Engineer: The target is a YdcH family protein from Brevundimonas sp.

Target sequence: NHRNVIPHGRHPGAQSTGPLDKEAQAMTIEARIRELGNRHRNLDTAIQKETTHPATDPLYLKSLKLRKLRLKEQIAGLERQSG

Starting Fv, numbered sequentially along each chain: VH: EVQLVESGGGLVQPGGSLRLSCAASGFLIRYSPIHWVRQAPGKGLEWVAAIDLVIGSIYYADSVKGRFTISADTSKNTAYLQMNSLRAEDTAVYYCSRGSPYEYLDVWGQGTLVTVSS VL: DIQMTQSPSSLSASVGDRVTITCRASQDIGNFLAWYQQKPGKAPKLLIYSAAILESGVPSRFSGSRSGTDFTLTISSLQPEDFATYYCQQDYDYPYTFGQGTKVEIK

Here is the predicted structure of the unmutated complex.
């Protein structure tokens, strides 16, 4: 479980100095890449909807495209860290 | 005129609950993420939570997961922060803020004070 | 979580001084860094986004730069209204963490 909080009834023994070990950290990065990919698809869907809408606000559509671009940059950055 | 106004702060005992409101005007929360950021007296800024209705995602800081719930009512153009199981360390001014498409926080409310005292 | 280490924690300066505040990210965050100004009793105000781009209405004496994971806010000639606390924030990945702040005080 890469993103999940410590389950109820847990001893959350927070690490004072460091992140997870390398293997667990790599799994966490992979889960984040998958989540960002899902967000990217959701934005594609939203863009498609807005493109076909007859009263599309062009500023809103532009903002969606900027958000999609930002997600692509974020995914690329995380992929470099895992490689 | 783009504006955010927080309300709902007050004094509450440890273990208690409060609900904060963030009323938006001049833009639609349906289209822009809303963030909560808090600041304990005399301390720095701490990001708390975000809701993004476009992509359907909600995020929390580890310090509040399981205790705080962020939500939104698009018909009222208002975001909410439900705070349960409050602790003394939750004492802070709570700001809501708008996320730009590149996620920086370009509009801020005036803040609402939450005091959790024993 | 991405840690943002801001320095110095405070500084004293005179009107007209050049002031430099630094912020270091614990990993590569690209240009996804913003700077905020906060005066006592007020909400933070965005100064700079994407490491170096001035927000509309921010005076040109403010500038930002990046070298790797090191980010700098510079005030080229300090003015009386610039005495405030400054925060960096990474907006690369959740949670969007802040530096601890730098208080700029009058000498």
């Amino acid at each position: 479980n890469h993103r999940n909080v410590i389950p109820h009834g847990r001893h959350p023994g927070a690490q004072s100095t460091g992140p997870l070990d390398k293997e667990a950290q790599a799994m966490t990065i992979e889960a984040r890449i998958r989540e960002l990919g899902n967000r990217h698809r959701n934005l594609d869907t939203a863009i498609q909807k807005e493109t076909t809408h007859p009263a599309t606000d062009p500023l809103y559509l532009k903002s969606l495209k900027l958000r999609k671009l930002r997600l692509k940059e974020q995914i690329a950055g995380l992929e470099r860290q895992s490689g | 005129e783009v504006q955010l106004v927080e309300s709902g702060g007050g004094l509450v005992q440890p273990g208690g609950s409060l609900r904060l409101s963030c009323a938006a005007s001049g833009f639609l929360i349906r289209y822009s993420p809303i963030h909560w950021v808090r600041q304990a007296p005399g301390k720095g800024l701490e990001w708390v939570a975000a809701i993004d209705l476009v992509i359907g995602s909600i995020y929390y800081a580890d310090s509040v997961k399981g205790r705080f719930t962020i939500s939104a009512d698009t018909s009222k153009n208002t975001a909410y922060l439900q705070m349960n199981s409050l602790r003394a360390e939750d004492t802070a001014v709570y700001y809501c803020s708008r996320g730009s498409p590149y996620e920086y926080l370009d509009v801020w409310g005036q803040g609402t004070l939450v005091t959790v005292s024993s | 979580d991405i840690q943002m280490t801001q320095s110095p924690s405070s500084l004293s300066a005179s009107v007209g001084d050049r002031v430099t505040i630094t912020c270091r990210a614990s990993q590569d965050i690209g240009n996804f860094l913003a700077w905020y100004q906060q005066k006592p009793g007020k909400a933070p105000k965005l100064l700079i986004y994407s490491a170096a781009i001035l927000e509309s209405g921010v005076p040109s004496r403010f500038s930002g730069s990046r070298s790797g994971t090191d980010f700098t806010l510079t005030i080229s000639s300090l003015q009386p209204e610039d005495f405030a606390t400054y925060y960096c924030q990474q907006d690369y990945d959740y949670p969007y963490t802040f530096g601890q702040g730098t208080k700029v005080e009058i000498k």

Analyst: Every structure and outcome here is a computed view of the interface, with no lab measurement behind it.

Engineer: The first candidate is VH p.Asp52Glu. This CDR-H2 aspartate forms a salt bridge with target Arg67. How does binding compare with the starting design, our baseline?

Analyst: It is predicted to bind worse, so the baseline stands. No reliable pose emerges. Glutamate keeps the charge but adds a methylene, so the salt bridge may depend on aspartate's shorter reach.

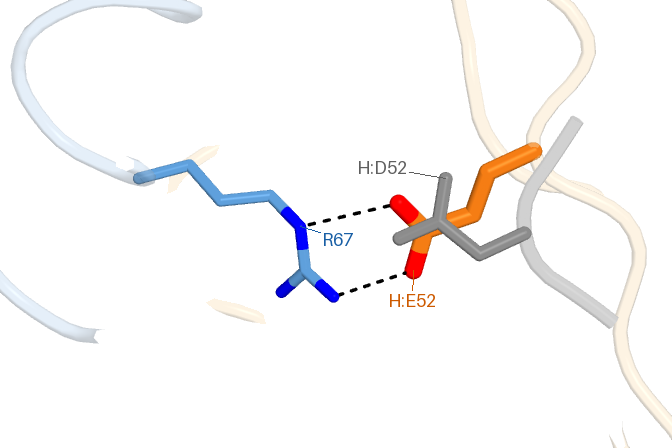
VH p.Asp52Glu beside target Arg67, with the old side chain gray, the new one orange and target residues blue. Here and below, any dashes link polar atoms that lie close in one sampled model; the text counts only contacts that most of the models share.

Engineer: In CDR-L3, VL Tyr92 lies against target Gln74 and Leu78 and hydrogen-bonds to both. Does VL p.Tyr92Asn raise, lower or preserve binding?

Analyst: It raises predicted binding greatly and becomes the baseline. The pose shifts, and VL Asn92 hydrogen-bonds to target Gln74 through its side chain and to target Arg32 and Gln74 through its backbone. Target Gln81 loses its bond to VL Gln27 and now pairs with the side chain of VL Asp28 instead of its backbone. A small amide probably lets the loop settle against this polar patch better than a bulky ring does.

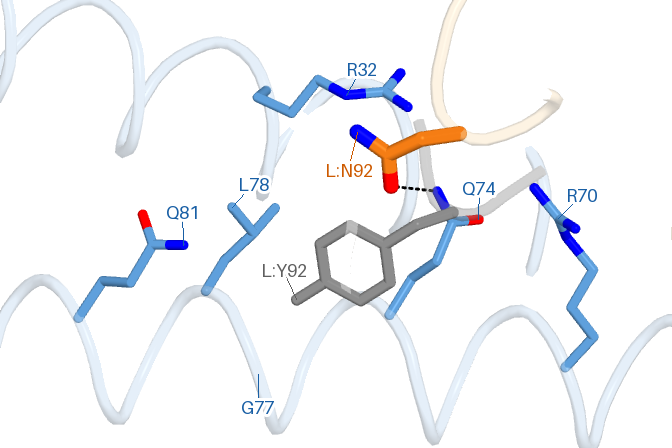
VL p.Tyr92Asn with target Arg32, Gln74, Leu78 and Gln81.

Engineer: Take VH p.Pro101Leu + VL p.Phe32Ala. The CDR-H3 proline rests on target Ser63, Leu66 and Arg67, and the CDR-L1 phenylalanine on target Arg70 and Gln74. Stronger binder, weaker binder or no change?

Analyst: A much weaker binder in the prediction, with no dependable pose, so neither substitution stays. Leucine may loosen a loop that proline holds in shape, while alanine removes a broad packing surface. Either could be responsible.

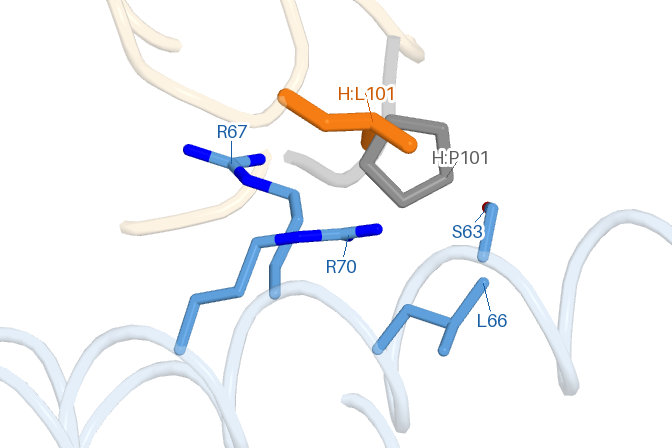
VH p.Pro101Leu with target Ser63, Leu66, Arg67 and Arg70.

Engineer: How does VH p.Pro101Val + p.Tyr102Phe affect the favourability of binding? Beside that same proline, VH Tyr102 contacts target Leu66, Arg70 and Glu73, hydrogen-bonding to Glu73 and, through its backbone, to Arg70.

Analyst: Computed favourability drops sharply, and the baseline holds. The binder cannot be placed with confidence. Phenylalanine lacks the hydroxyl that reaches target Glu73, but both candidates replacing the proline fare badly, which suggests its rigidity matters without isolating it.

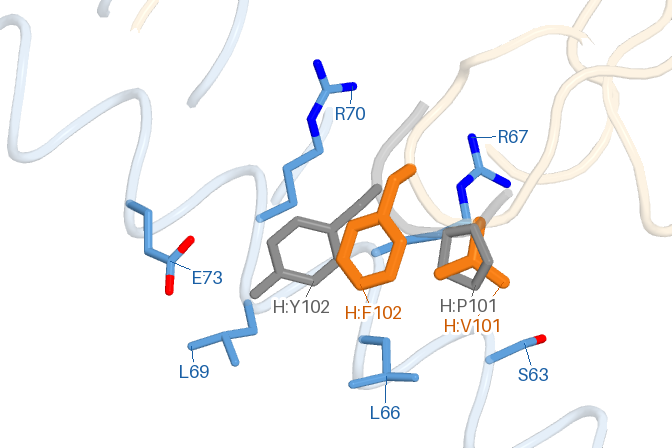
VH p.Pro101Val + p.Tyr102Phe with target Ser63, Leu66, Arg67, Arg70 and Glu73.

Engineer: Now VH p.Tyr31Met + p.Tyr59Leu + VL p.Phe32Ile + p.Asp91Thr. VH Tyr31 sits against target Tyr60, and VH Tyr59 grazes target Arg39. VL Phe32 covers target Arg70 and Gln74, while VL Asp91 holds that arginine by a salt bridge and a backbone hydrogen bond. How does this variant bind?

Analyst: Far more weakly than the baseline, as modelled, and in a different pose, so it is dropped. VH Met31 still meets target Tyr60 and adds a backbone bond to target Arg67, and VH Leu59 remains marginal. VL Ile32 only brushes target Arg70, and VL Thr91 keeps just the backbone bond. A looser hold on that arginine is a plausible cause, though the substitutions cannot be separated.

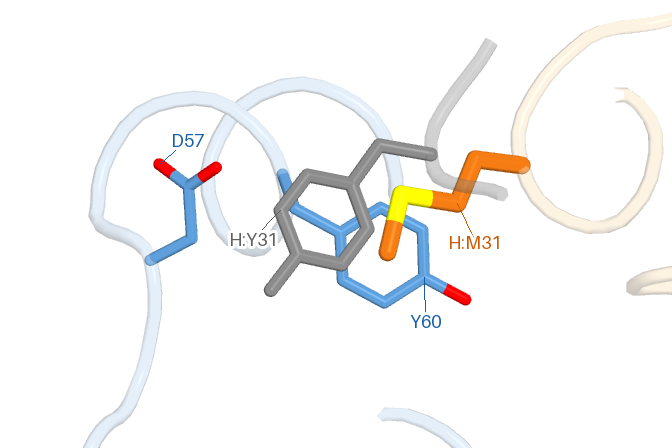
VH p.Tyr31Met with target Asp57 and Tyr60.

Engineer: Is VL p.Phe32Glu alone likely to hurt the interaction? It replaces the ring lying over target Arg70 and Gln74.

Analyst: Yes, it is predicted to hurt, and the phenylalanine stays. VL Glu32 does gain a salt bridge to target Arg70 and a hydrogen bond to Gln74. But the pose shifts: VH Pro101 leaves target Leu66, and VH Tyr102 loses its bonds to target Arg70 and Glu73. The new charge pair apparently cannot make up for losing the ring and disturbing CDR-H3.

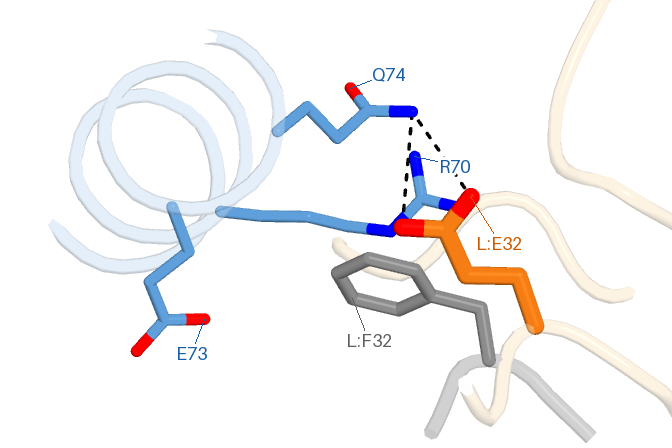
VL p.Phe32Glu with target Arg70, Glu73 and Gln74.

Engineer: Consider VH p.Tyr102Lys + VL p.Asp91Tyr. The tyrosine spans target Leu66, Arg70 and Glu73, and the aspartate pairs with Arg70. How does binding compare with the baseline?

Analyst: It is expected to bind far worse and is not kept. There is no trustworthy pose. Lysine could in principle pair with target Glu73, so it need not be the cause. Tyrosine at VL 91 removes a counter-charge for target Arg70 and may crowd it.

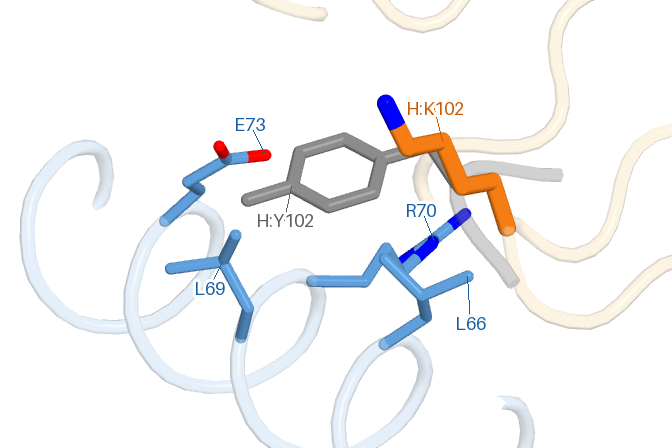
VH p.Tyr102Lys with target Leu66, Leu69, Arg70 and Glu73.

Engineer: VH Pro33 only skims target Arg67, and VL Tyr94 only skims target Arg39. Does VH p.Pro33Asp + VL p.Tyr94His raise, lower or preserve binding?

Analyst: It lowers predicted binding, leaving the baseline unchanged. VH Asp33 forms a salt bridge with target Arg67, while VL His94 makes no lasting contact. In the shifted pose, VH Tyr31 gains target Asp57 and Leu59, but VH Pro101 loses target Ser63 and Arg67, and VH Ile55 loses target Arg39. Again an added salt bridge comes with lost packing, which may outweigh it.

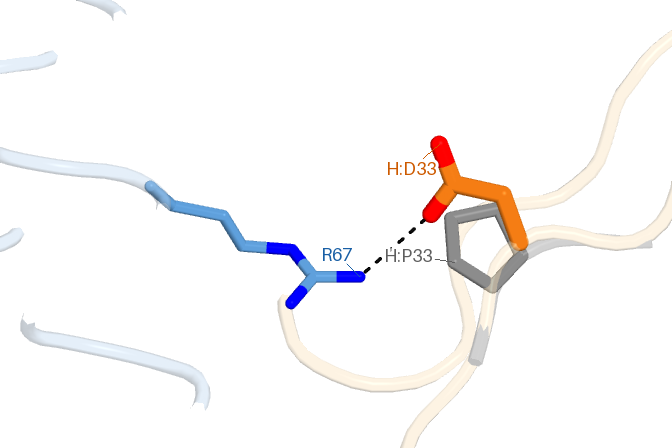
VH p.Pro33Asp with target Arg67, the old binder laid onto the new pose.

Engineer: Which bin fits VH p.Val54Asn + VL p.Asp28Gly: stronger, weaker or unchanged? The valine nestles against target Tyr60 and Leu64, and the aspartate hydrogen-bonds to target Gln81.

Analyst: Much weaker by prediction, with no settled pose, so both are discarded. Asparagine brings a polar amide to a hydrophobic patch, and glycine removes the side chain that holds target Gln81. Both are plausible costs.

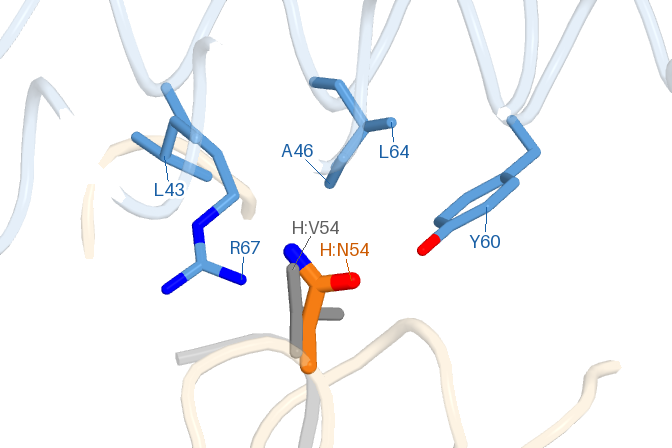
VH p.Val54Asn with target Leu43, Tyr60 and Leu64, the variant laid onto the earlier design's pose.

Engineer: What does VH p.Ile55Val + VL p.Asp91Ala do to the favourability of binding? The isoleucine leans on target Arg39, and the aspartate is the salt-bridge partner of target Arg70.

Analyst: It goes down in the prediction, and the baseline remains. The pose moves, with VH Val55 meeting target Asn42 and Leu43 instead. VL Ala91 retains the backbone bond to target Arg70 but cannot form the salt bridge. CDR-H3 also loses contact with target Arg67 and Glu73. The missing charge is a likely contributor, though valine may share the cost.

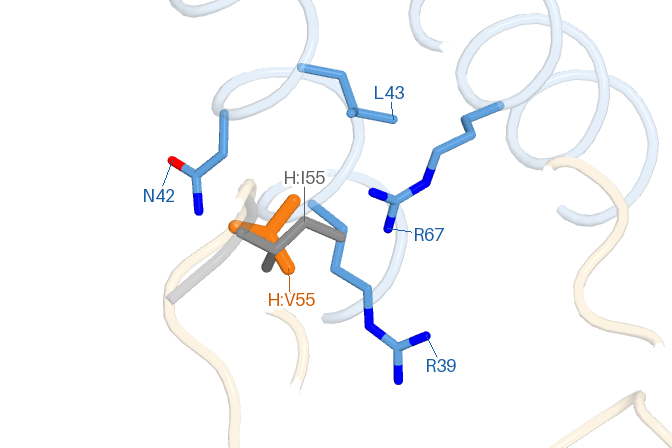
VH p.Ile55Val with target Arg39, Asn42 and Leu43.

Engineer: VH Glu103, in CDR-H3, lies against target Arg70. How does the VH p.Glu103Arg variant bind relative to the baseline?

Analyst: It is modelled as binding far more weakly and is set aside. No convincing pose is found. The charge reversal puts a long, positive side chain next to an arginine on an already basic face, so repulsion and crowding are likely.

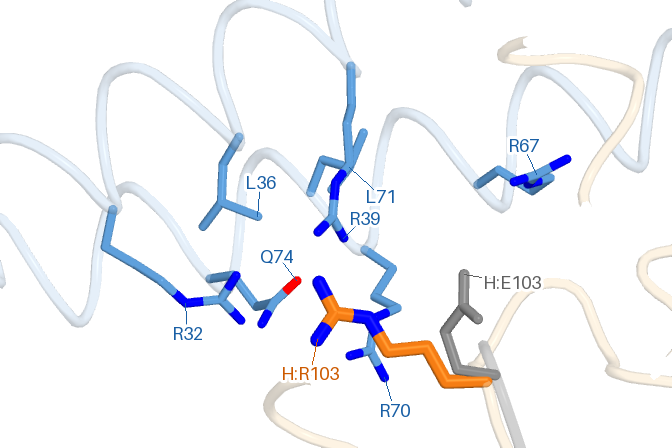
VH p.Glu103Arg with target Arg32, Arg39, Arg67 and Arg70, the variant laid onto the earlier design's pose.

Engineer: Is VH p.Tyr102His + VL p.Asn92Ile likely to hurt? The tyrosine contacts target Leu66, Arg70 and Glu73, and the asparagine hydrogen-bonds to target Arg32 and Gln74.

Analyst: Yes, the predicted loss is large, and neither carries forward. The pose is too uncertain to read. Isoleucine cannot make the side-chain bond to target Gln74, and histidine may fall short of target Glu73, but their shares are unknown.

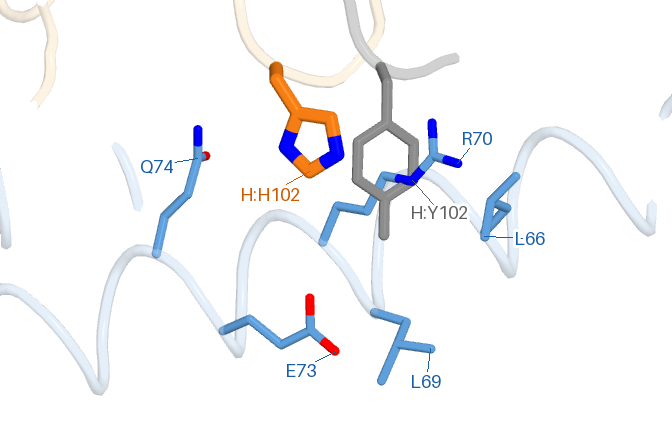
VH p.Tyr102His with target Leu66, Arg70, Glu73 and Gln74.

Engineer: Take VH p.Ser32Gly + VL p.Phe32Tyr. The CDR-H1 serine has no stable target contact, and the phenylalanine covers target Arg70 and Gln74. How does this compare with the baseline?

Analyst: It is predicted to bind better, and both substitutions enter the baseline. VL Tyr32 keeps the same packing, VH Gly32 lightly touches target Arg67, and VH Tyr102 actually loses target Glu73. Retaining an aromatic ring probably preserves the fit over target Arg70, but the contacts do not explain the gain or show which substitution supplies it.

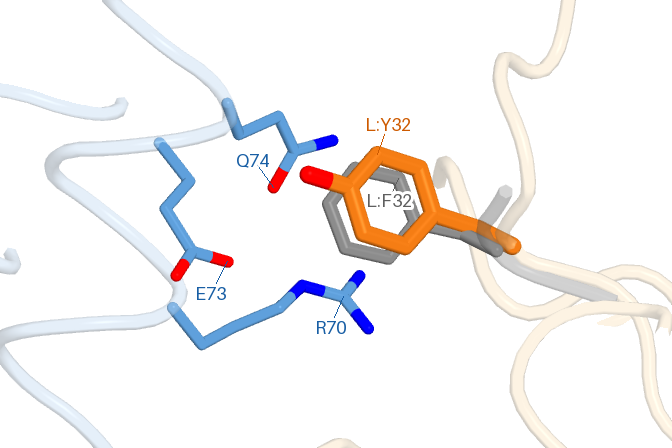
VL p.Phe32Tyr with target Arg70, Glu73 and Gln74.

Engineer: Now VH p.Arg30Trp + p.Val54Ala + p.Ile58Met + p.Tyr102Arg. VH Arg30 forms a salt bridge with target Asp57 and rests on target Tyr60. The valine contacts target Tyr60 and Leu64, the isoleucine has no persistent partner, and the tyrosine lies against target Arg70 with a backbone bond to it. Is binding raised, lowered or preserved?

Analyst: Predicted binding is raised, making this the baseline. VH Trp30 gives up the salt bridge but packs against target Tyr60, as does VH Ala54, while VH Met58 has no regular contact. VH Arg102 keeps the backbone bond and forms a salt bridge with target Glu73. VH Tyr31 gains packing with target Asp57, and VH Ile55 with target Asn42 and Leu43, although VH Pro101 loses target Ser63. The new charge pair and the repacking could both help, and no single substitution can take the credit.

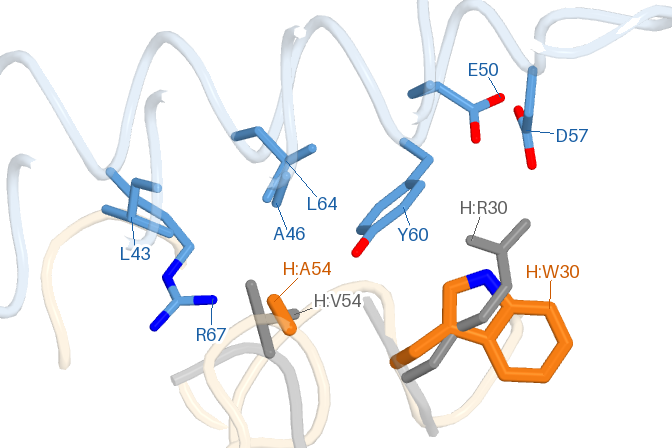
VH p.Arg30Trp + p.Val54Ala with target Leu43, Asp57, Tyr60 and Leu64.

Engineer: Consider VH p.Asp52Leu + p.Ala54Asp + VL p.Tyr32Lys + p.Asp91Asn. The VH and VL aspartates pair with target Arg67 and Arg70, respectively. The alanine touches target Tyr60, and the tyrosine covers target Arg70 and Gln74. Stronger, weaker or no change?

Analyst: A far weaker predicted binder, lacking any credible pose, so the baseline stays. Both arginines lose their acidic partners, a lysine arrives beside target Arg70, and a carboxylate faces a hydrophobic patch. Any of these could contribute.

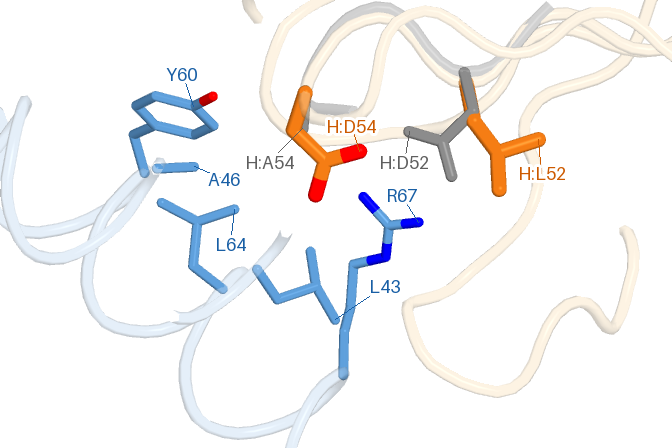
VH p.Asp52Leu + p.Ala54Asp with target Tyr60, Leu64 and Arg67, the variant laid onto the earlier design's pose.

Engineer: Which design is best overall?

Analyst: The one carrying VH p.Arg30Trp + p.Ser32Gly + p.Val54Ala + p.Ile58Met + p.Tyr102Arg + VL p.Phe32Tyr + p.Tyr92Asn. It is predicted to bind far better than the starting design, with a confidently modelled interface.

Final sequence: VH: EVQLVESGGGLVQPGGSLRLSCAASGFLIWYGPIHWVRQAPGKGLEWVAAIDLAIGSMYYADSVKGRFTISADTSKNTAYLQMNSLRAEDTAVYYCSRGSPREYLDVWGQGTLVTVSS VL: DIQMTQSPSSLSASVGDRVTITCRASQDIGNYLAWYQQKPGKAPKLLIYSAAILESGVPSRFSGSRSGTDFTLTISSLQPEDFATYYCQQDNDYPYTFGQGTKVEIK

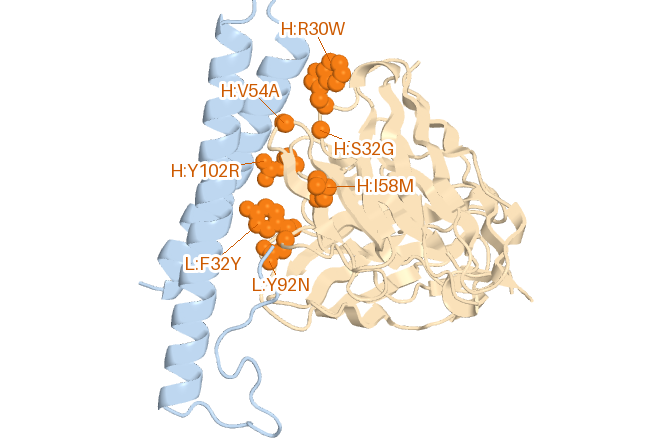
The whole final complex, with the target pale blue, the binder pale orange and side chains that differ from the start as orange spheres.

Engineer: What does this target want from a binder?

Analyst: The predictions favor short acidic partners for its central helical arginines: VH Asp52 for target Arg67 and VL Asp91 for target Arg70. Around the latter, they favor an aromatic ring at VL 32 and glutamate over arginine at VH 103. The clearest single gain is a small amide at VL 92, bonding to target Gln74. Nearby, VL Asp93 pairs with target Arg32 and VL Asp28 bonds to target Gln81.

With less certainty, because these changes come in groups, they favor proline at VH 101 against target Leu66 and Arg67, and arginine at VH 102 facing target Glu73. The same caution applies to aromatics at VH 30 and 31 and a small nonpolar residue at VH 54 around target Tyr60, and to isoleucine at VH 55 against target Arg39, Asn42 and Leu43.

They argue against lengthening VH Asp52, removing the acids that meet the arginines, placing positive charge at VH 103 or polar groups at VH 54, and adding salt bridges at the expense of CDR-H3 packing.